Minibinder variants against a DNA primase/nucleoside triphosphatase C-terminal domain-containing protein

The target is a DNA primase/nucleoside triphosphatase C-terminal domain-containing protein, or possibly one domain of it.

Target sequence: MSASHFQQFLTEATASDPSGDSPLGPDCLYGLYVSWAELHGLTPKPDQAFRAGMLRCGVDIRNSRLRMKGPAAADYILSSYPAVA

Starting binder: SIPELREEVKQIYVKIAALVDFFEENRPASRKDPERRARAHPFVVAMRRAASEKLAAVRAAGDPRMRDIEARLERSLALLDRLERILNELDQ

The two are predicted to dock like this:
């Protein structure tokens, strides 16, 4: 049985962070998902569909207790760091 | 403010640690991906500048309430040295 699209994202790009020291906010979680989709050659779902998908996976995007990992996290971090003036 | 600085330093540390973990765990794939390595070098430069500036300010303040922040900045700089070493090894 194949994992769902969003379940595959969560498995590959996130890990449990039970301490909650660095929770992913909703915008960061979506950005991470976009990076993951691009790595798989997929068109990312729009934000509304993503939020609905997270709810169906049991993820509270405002308090996810997840940290980012893997190549999607690397690409997301490297694409979003602030420029030093 | 001290709480804002603590949060900023935590975010710097988390990003650096995630990249170190990635490049350490994925050396063969990263050796075959020069574009990601090239993108990572400016990240190291930017984060080293930010962490060094904050560490200097924290040391100058000498405030014992910031001892945890100071330690995390020192650890961040050590991770950046490690990240740069890994990237340079992969570039060979």
């Amino acid at each position: 049985m194949s994992a769902s699209h969003f379940q595959q994202f969560l498995t590959e790009a996130t890990a449990s962070d039970p301490s909650g020291d660095s929770p992913l906010g909703p915008d960061c979680l979506y950005g991470l998902y976009v990076s993951w989709a691009e790595l798989h050659g997929l068109t990312p779902k729009p934000d509304q569909a993503f939020r609905a998908g997270m709810l169906r996976c049991g993820v509270d995007i405002r308090n996810s207790r997840l940290r980012m990992k893997g190549p999607a996290a690397a690409d997301y971090i490297l694409s979003s760091y602030p420029a030093v003036a | 403010s001290i709480p804002e600085l603590r949060e900023e330093v935590k975010q710097i540390y988390v990003k650096i640690a995630a990249l170190v973990d990635f490049f350490e765990e994925n050396r063969p794939a990263s050796r075959k991906d020069p574009e990601r390595r090239a993108r990572a070098h400016p990240f190291v430069v930017a984060m080293r500048r930010a962490a060094s500036e904050k560490l200097a300010a924290v040391r100058a303040a000498g405030d014992p309430r910031m001892r945890d922040i100071e330690a995390r900045l020192e650890r961040s700089l050590a991770l950046l040295d490690r990240l740069e070493r890994i990237l340079n090894e992969l570039d060979q």

Every structure here is predicted, and each binding outcome is computed from the modelled interface rather than measured.

The first variant applies D21N/P42E to the starting binder, where D21 on helix 1 has no stable target contact and P42 on helix 3 grazes target Y81. With both mutations, predicted binding improves. The binder repositions: N21 lies against target C28 and M68, K10 pairs with target D47, and Q11 reaches target V34, while E42 makes no lasting contact. Losing the charge at position 21 may help helix 1 settle, though this pair does not separate the two effects. The variant becomes the incumbent, the design on which further mutations are made.

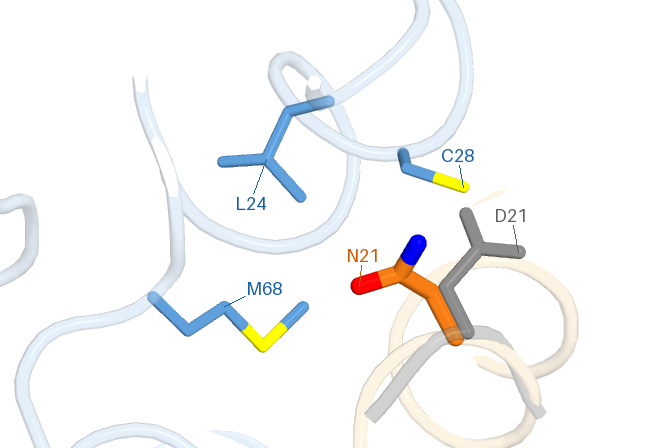
D21N near target L24, C28 and M68, with the old binder overlaid on the new pose, the old side chain gray, the new orange and target residues blue. Throughout, dashed lines are the polar contacts of just the one model drawn; the discussion ignores those that don't recur across predictions.

Next comes Q11K, at the helix 1 glutamine resting on target V34. It helps predicted binding. The lysine keeps that contact and adds a salt bridge to target E38, so it probably benefits from combining a greasy stem with a charged tip. K11 is carried forward.

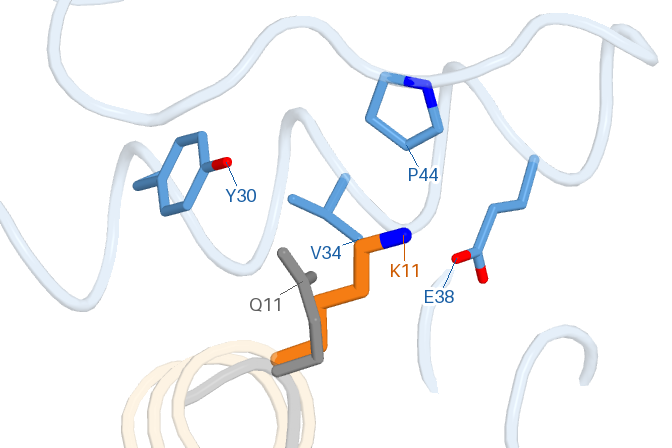
Q11K beside target Y30, V34, E38 and P44.

E25D/A40T changes a helix 1 glutamate hydrogen-bonded to target S22 and a helix 3 alanine that brushes target L78. Predicted binding, given this pair, drops. D25 still touches S22 but loses the hydrogen bond, and T40 gains no firmer hold on L78. Either the shorter acid or the branched threonine could be responsible, and neither is kept.

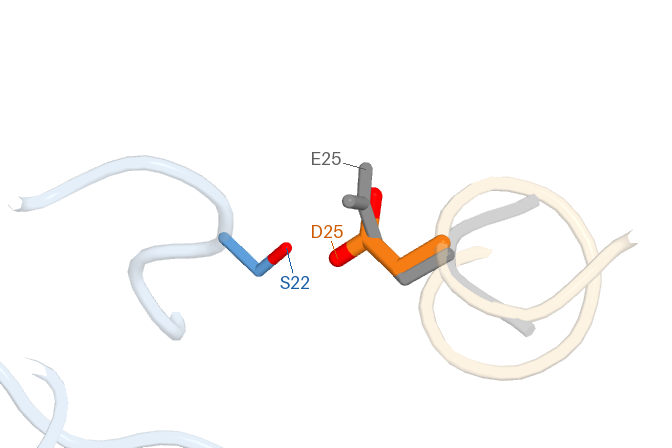
E25D beside target S22.

K10R/R39V alters two basic residues. Binder K10 meets target Y30 and pairs with D47, while binder R39 pairs with target D75, rests on L78 and hydrogen-bonds to S79. Introducing both mutations decreases predicted affinity. R10 bridges target D27 and D47 but leaves Y30, and V39 retains only the L78 contact. Valine's inability to replace the polar links is a plausible cost, although R10 may contribute. The incumbent stands.

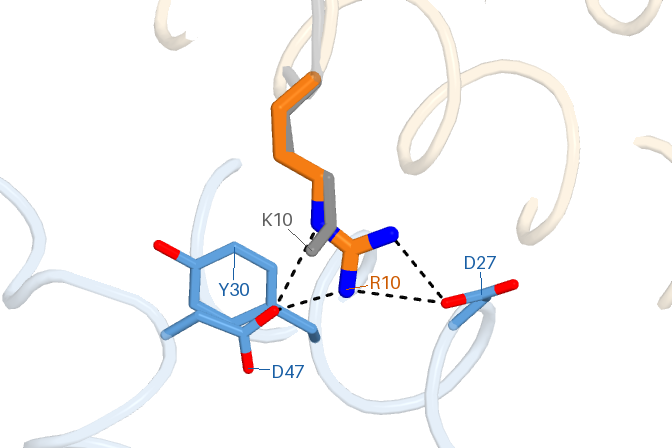
K10R among target D27, Y30 and D47.

N21H/F22L replaces helix 1 neighbours: N21 touches target C28, and F22 sits against target M68, P71 and A74. With these mutations, modelled binding weakens. H21 reaches target L24, C28 and M68, while L22 exchanges target P71 for A73. The histidine's wider contact may fail to offset the lost phenyl ring, but the effects are not separated. Both are set aside.

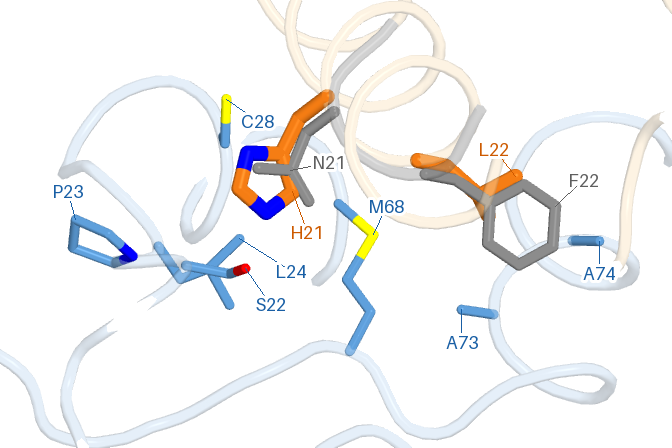
N21H/F22L with target L24, C28, M68, A73 and A74.

Consider V14G/R49K, where binder V14 lies over target D27, Y30 and G31, and binder R49 skims target V84 and A85. The pair makes little difference to predicted binding. G14 keeps only faint contacts, K49 rests on V84, and binder E7 gains hydrogen bonds to target Y30 and the D47 backbone. These gains may balance the lost valine packing. The incumbent is retained.

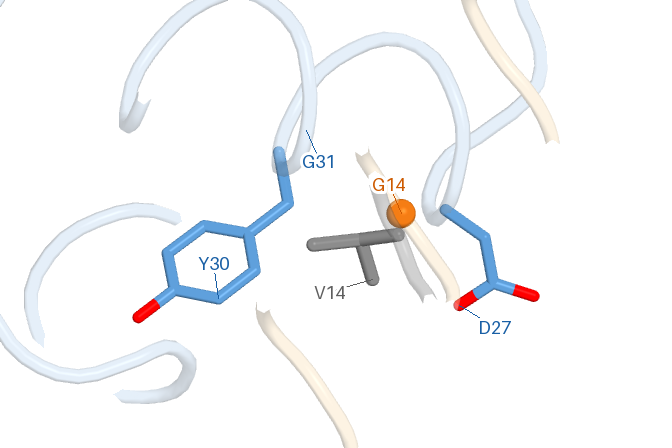
V14G beside target D27, Y30 and G31.

F43S removes a helix 3 ring that lies across target I77, L78 and Y81. Predicted binding, given this mutation, drops. Serine only brushes L78 and Y81, and is probably too small and polar to cover this hydrophobic patch. The binder keeps F43.

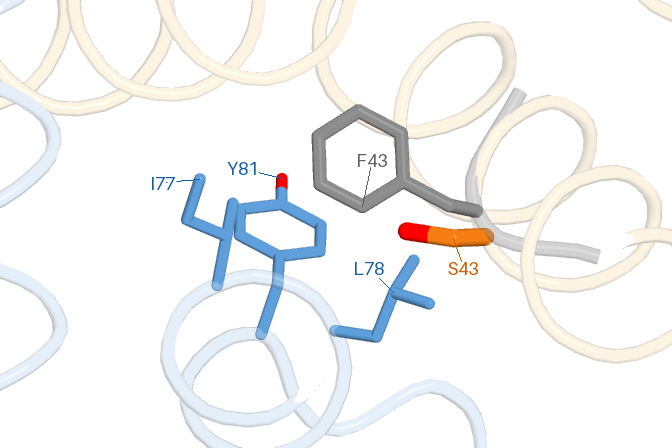
F43S facing target I77, L78 and Y81.

F22I changes only the binder ring that meets target M68, P71 and A74. Introducing it greatly decreases predicted affinity. Isoleucine touches the same residues and target A73 too, so the list of partners does not explain the loss. A flat ring may fit this surface more closely, and a beta-branched side chain is generally less comfortable in a helix. F22 stays.

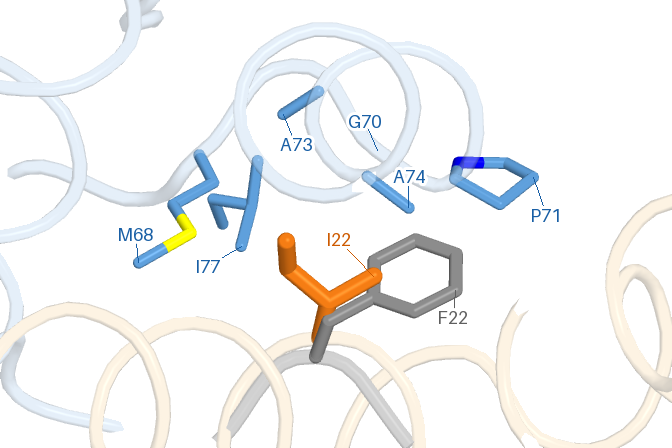
F22I among target M68, P71, A73 and A74.

L19F enlarges a helix 1 leucine seated on target I77 and L78. With this mutation, predicted binding weakens sharply. The ring keeps both partners and adds target A74, but binder A18 loses target I77 and binder R36 loses target P71. The extra bulk seems to disturb the surrounding fit, and L19 is retained.

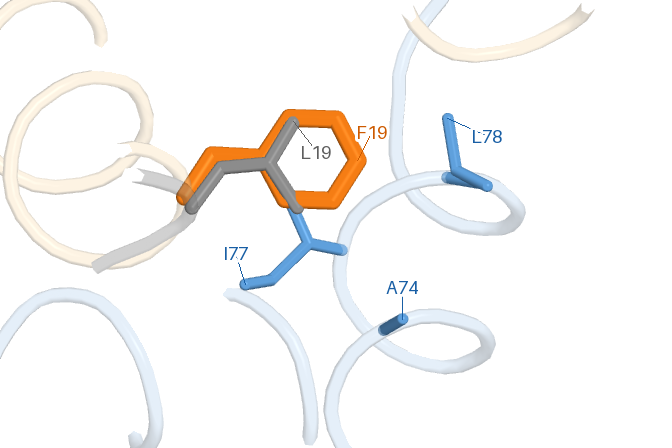
L19F against target A74, I77 and L78.

E25Q neutralises the binder glutamate that hydrogen-bonds to target S22. It leaves predicted binding about the same. Glutamine preserves both the bond and the packing, suggesting that reach and hydrogen bonding matter more here than charge. The incumbent keeps E25.

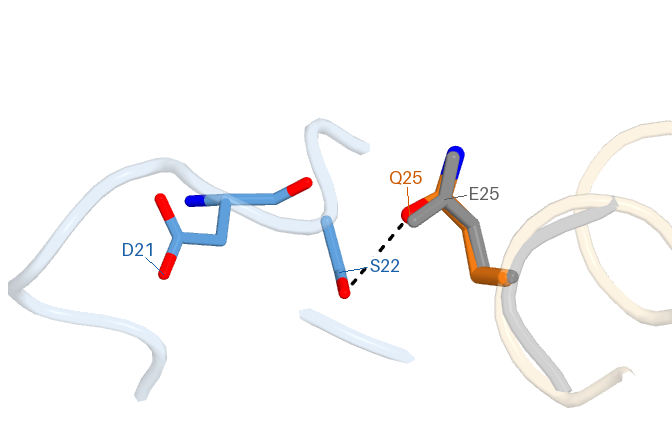
E25Q near target D21 and S22.

N21D restores the starting aspartate where the binder's asparagine touches target C28. Computed binding, given this reversal, drops. The C28 contact survives, so the likely cost is burying a charge or bringing it near the target's acidic residues. This isolates a benefit of N21, which first arrived together with E42 and remains in place.

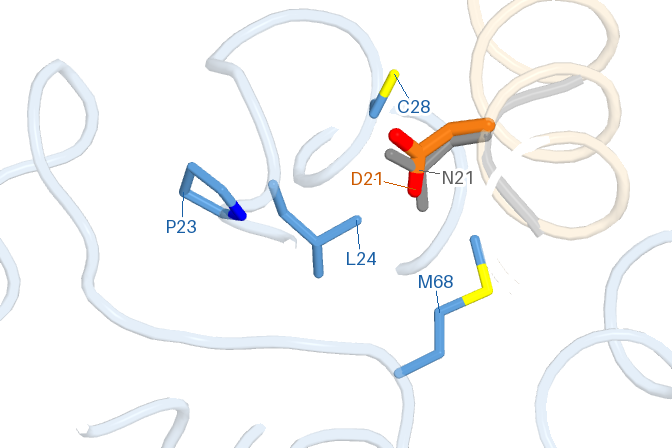
N21D near target P23, L24, C28 and M68.

A18E replaces a helix 1 alanine tucked against target C28, G31 and I77. Introducing it decreases predicted affinity. The binder moves, leaving E18 against target M68 and I77 and breaking the salt bridge from binder K10 to target D47. The original spot probably has no room for a long, charged side chain. A18 stays.

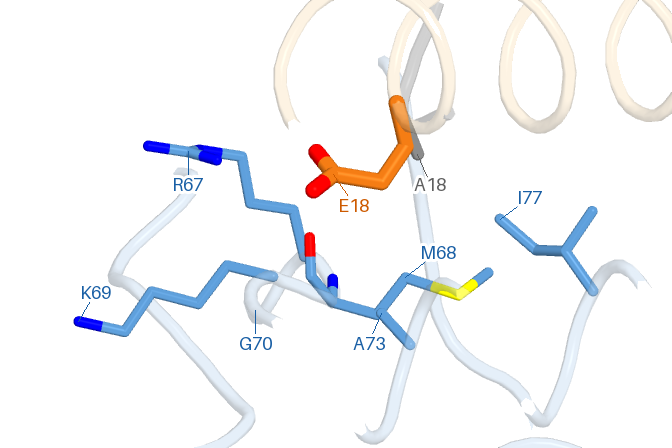
A18E near target M68, A73 and I77, with the old binder overlaid on the new pose.

K15T shortens a helix 1 lysine that pairs with target E38 and hydrogen-bonds to the backbone of target S80. With this mutation, predicted binding improves. Threonine only grazes target G31, V34, S35, I77 and V84, but on helix 3, M47 now meets target Y81 and A85, and A50 also reaches A85. A smaller residue may let the surfaces close together. Binder K11 loses its bridge to E38, so that link appears dispensable here. This variant is the new incumbent.

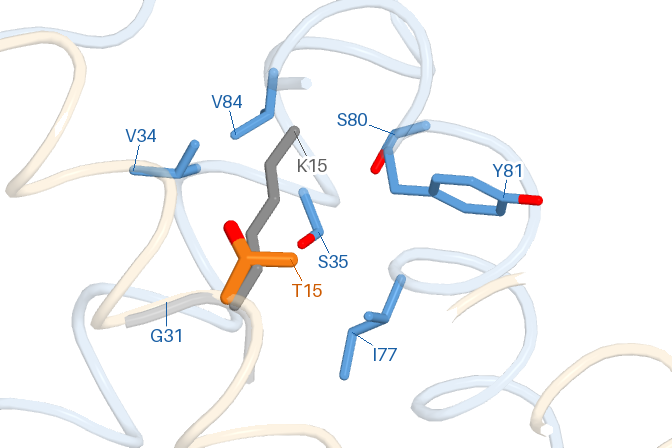
K15T among target G31, V34, S35, I77, S80 and V84.

Take F22T, another replacement for the binder ring on target M68, P71 and A74. It hurts predicted binding badly. Threonine touches target M68, A73 and A74 but misses P71. Together with the leucine and isoleucine variants, this suggests that the site prefers a broad aromatic face, and F22 is kept.

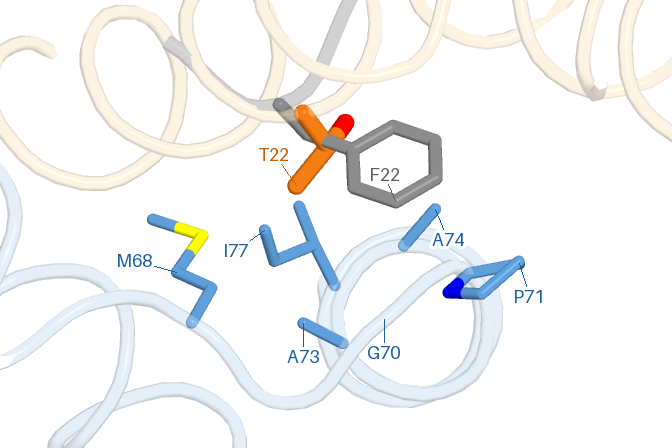
F22T among target M68, P71, A73 and A74.

T15H/E42W enlarges two lightly engaged binder residues: T15, near target G31, S35 and I77, and E42, at the edge of target Y81. Predicted binding, given both, drops steeply. H15 hydrogen-bonds to target S35, Y81 and the G31 backbone, while W42 finds no stable partner. Binder A18 and R36 lose target G31 and L78 respectively. Crowding at position 15 could outweigh the new bonds, though the tryptophan cannot be excluded. Neither is adopted.

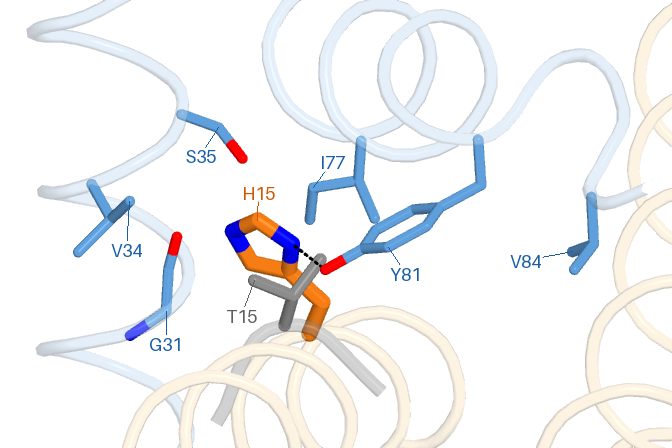
T15H among target G31, S35, I77 and Y81.

E7D/Y13N changes the early part of helix 1, where E7 skims target Y30 and P46, and Y13 rests on target D27. Introducing the pair greatly decreases modelled affinity. Neither new residue holds a contact, the pose changes, and binder K10 leaves target Y30 and D47. One or both original residues probably help anchor this end of the helix, and both are retained.

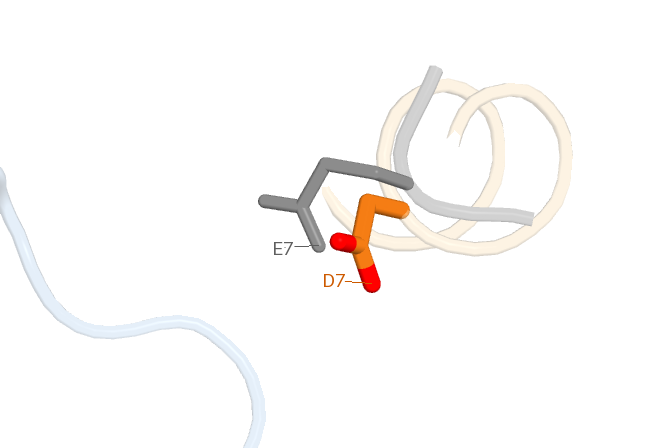
E7D, with the old binder overlaid on the new pose and no target residue close enough to draw.

A40F puts a ring where the binder's alanine lightly touches target L78. With it, predicted binding weakens severely. F40 lies on target A74 and L78, but binder L19 and R36 both lose L78, and R36 also loses target P71. The ring appears to displace neighbours that already cover this surface. A40 stays.

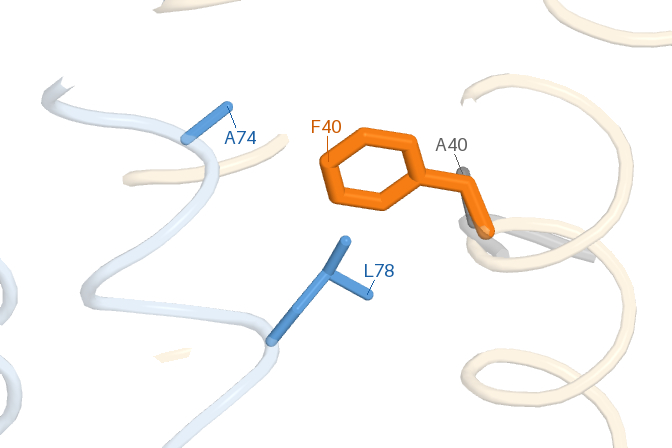
A40F against target A74 and L78.

Now consider K11F, at the binder lysine lying along target V34. It greatly harms predicted binding. The binder adopts a different pose, with F11 against target C28 and V84, while binder K10 and Y13 lose their hold on target Y30, D47 and D27. The ring may favor another hydrophobic patch at the expense of the wider interface. K11 is kept.

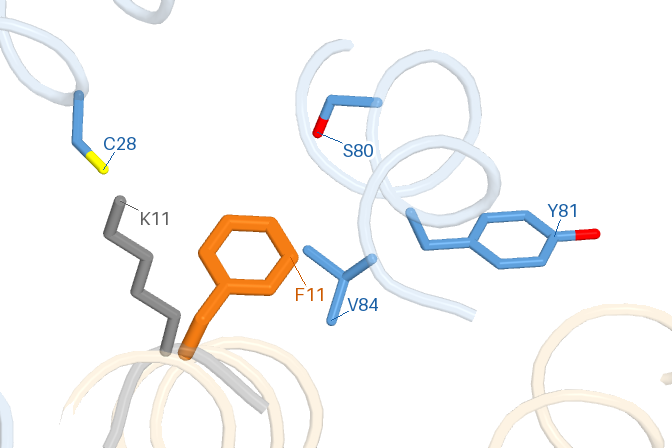
K11F near target C28, Y81 and V84, with the old binder overlaid on the new pose.

T15L/R36K alters both contacting helices. Binder T15 grazes the target around G31 and I77, and binder R36 lies on target P71 and L78 while pairing with D75. Predicted binding, given these mutations, falls sharply. L15 presses on target I77 and V84, K36 keeps D75 and L78 but loses P71, and the binder shifts, separating its K10 from target D47. Leucine's bulk, the loss of arginine's broad tip, or both may be at fault. The incumbent stands.

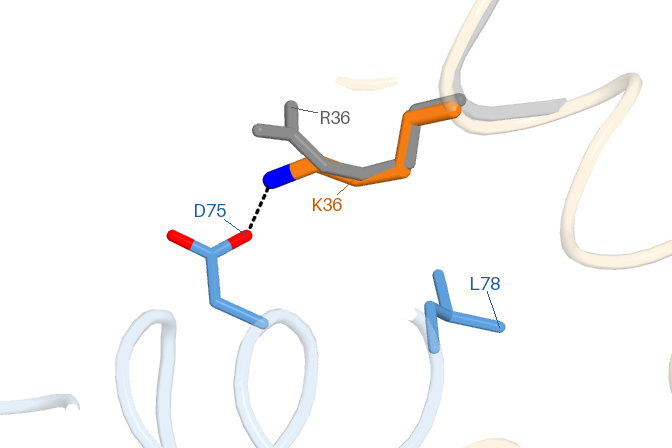
R36K beside target D75 and L78, with the old binder overlaid on the new pose.

The best design overall carries Q11K/K15T/D21N/P42E. Its interface is confidently modelled, and it is predicted to bind far better than the start.

Final binder: SIPELREEVKKIYVTIAALVNFFEENRPASRKDPERRARAHEFVVAMRRAASEKLAAVRAAGDPRMRDIEARLERSLALLDRLERILNELDQ

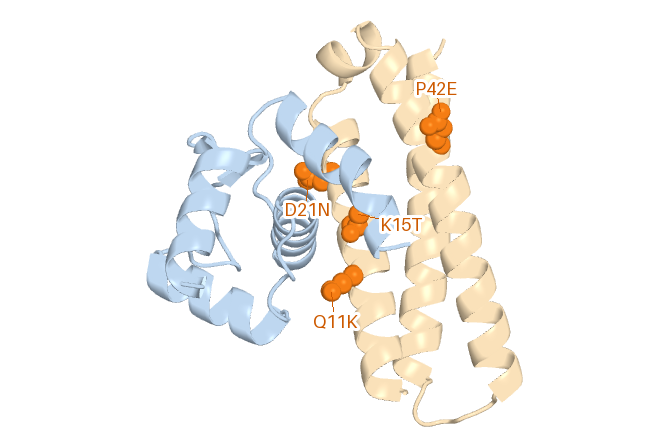
The final complex, with the target pale blue, the binder pale orange and side chains that differ from the start as orange spheres.

The predictions favor a binder with a closely fitted hydrophobic centre: an aromatic F22 on target M68, P71 and A74, a medium-sized L19 on target I77 and L78, and F43 extending the cover to target Y81. Around it, they favor basic residues facing acids, with K10 at target D47 and R36 and R39 at target D75, although these three are changed only in paired mutations. Lysine suits binder position 11, a neutral amide suits 21, and either glutamate or glutamine serves at 25.

Small side chains are favored where the binder comes close, at T15, A18 and A40. The changes to avoid are added bulk at those positions, phenylalanine at 11 or 19, negative charge at 18 or 21, loss of the rings at 22 or 43, and shortening E7 and Y13 together. In these models, a residue's new contacts seldom make up for disturbing the fit of its neighbours.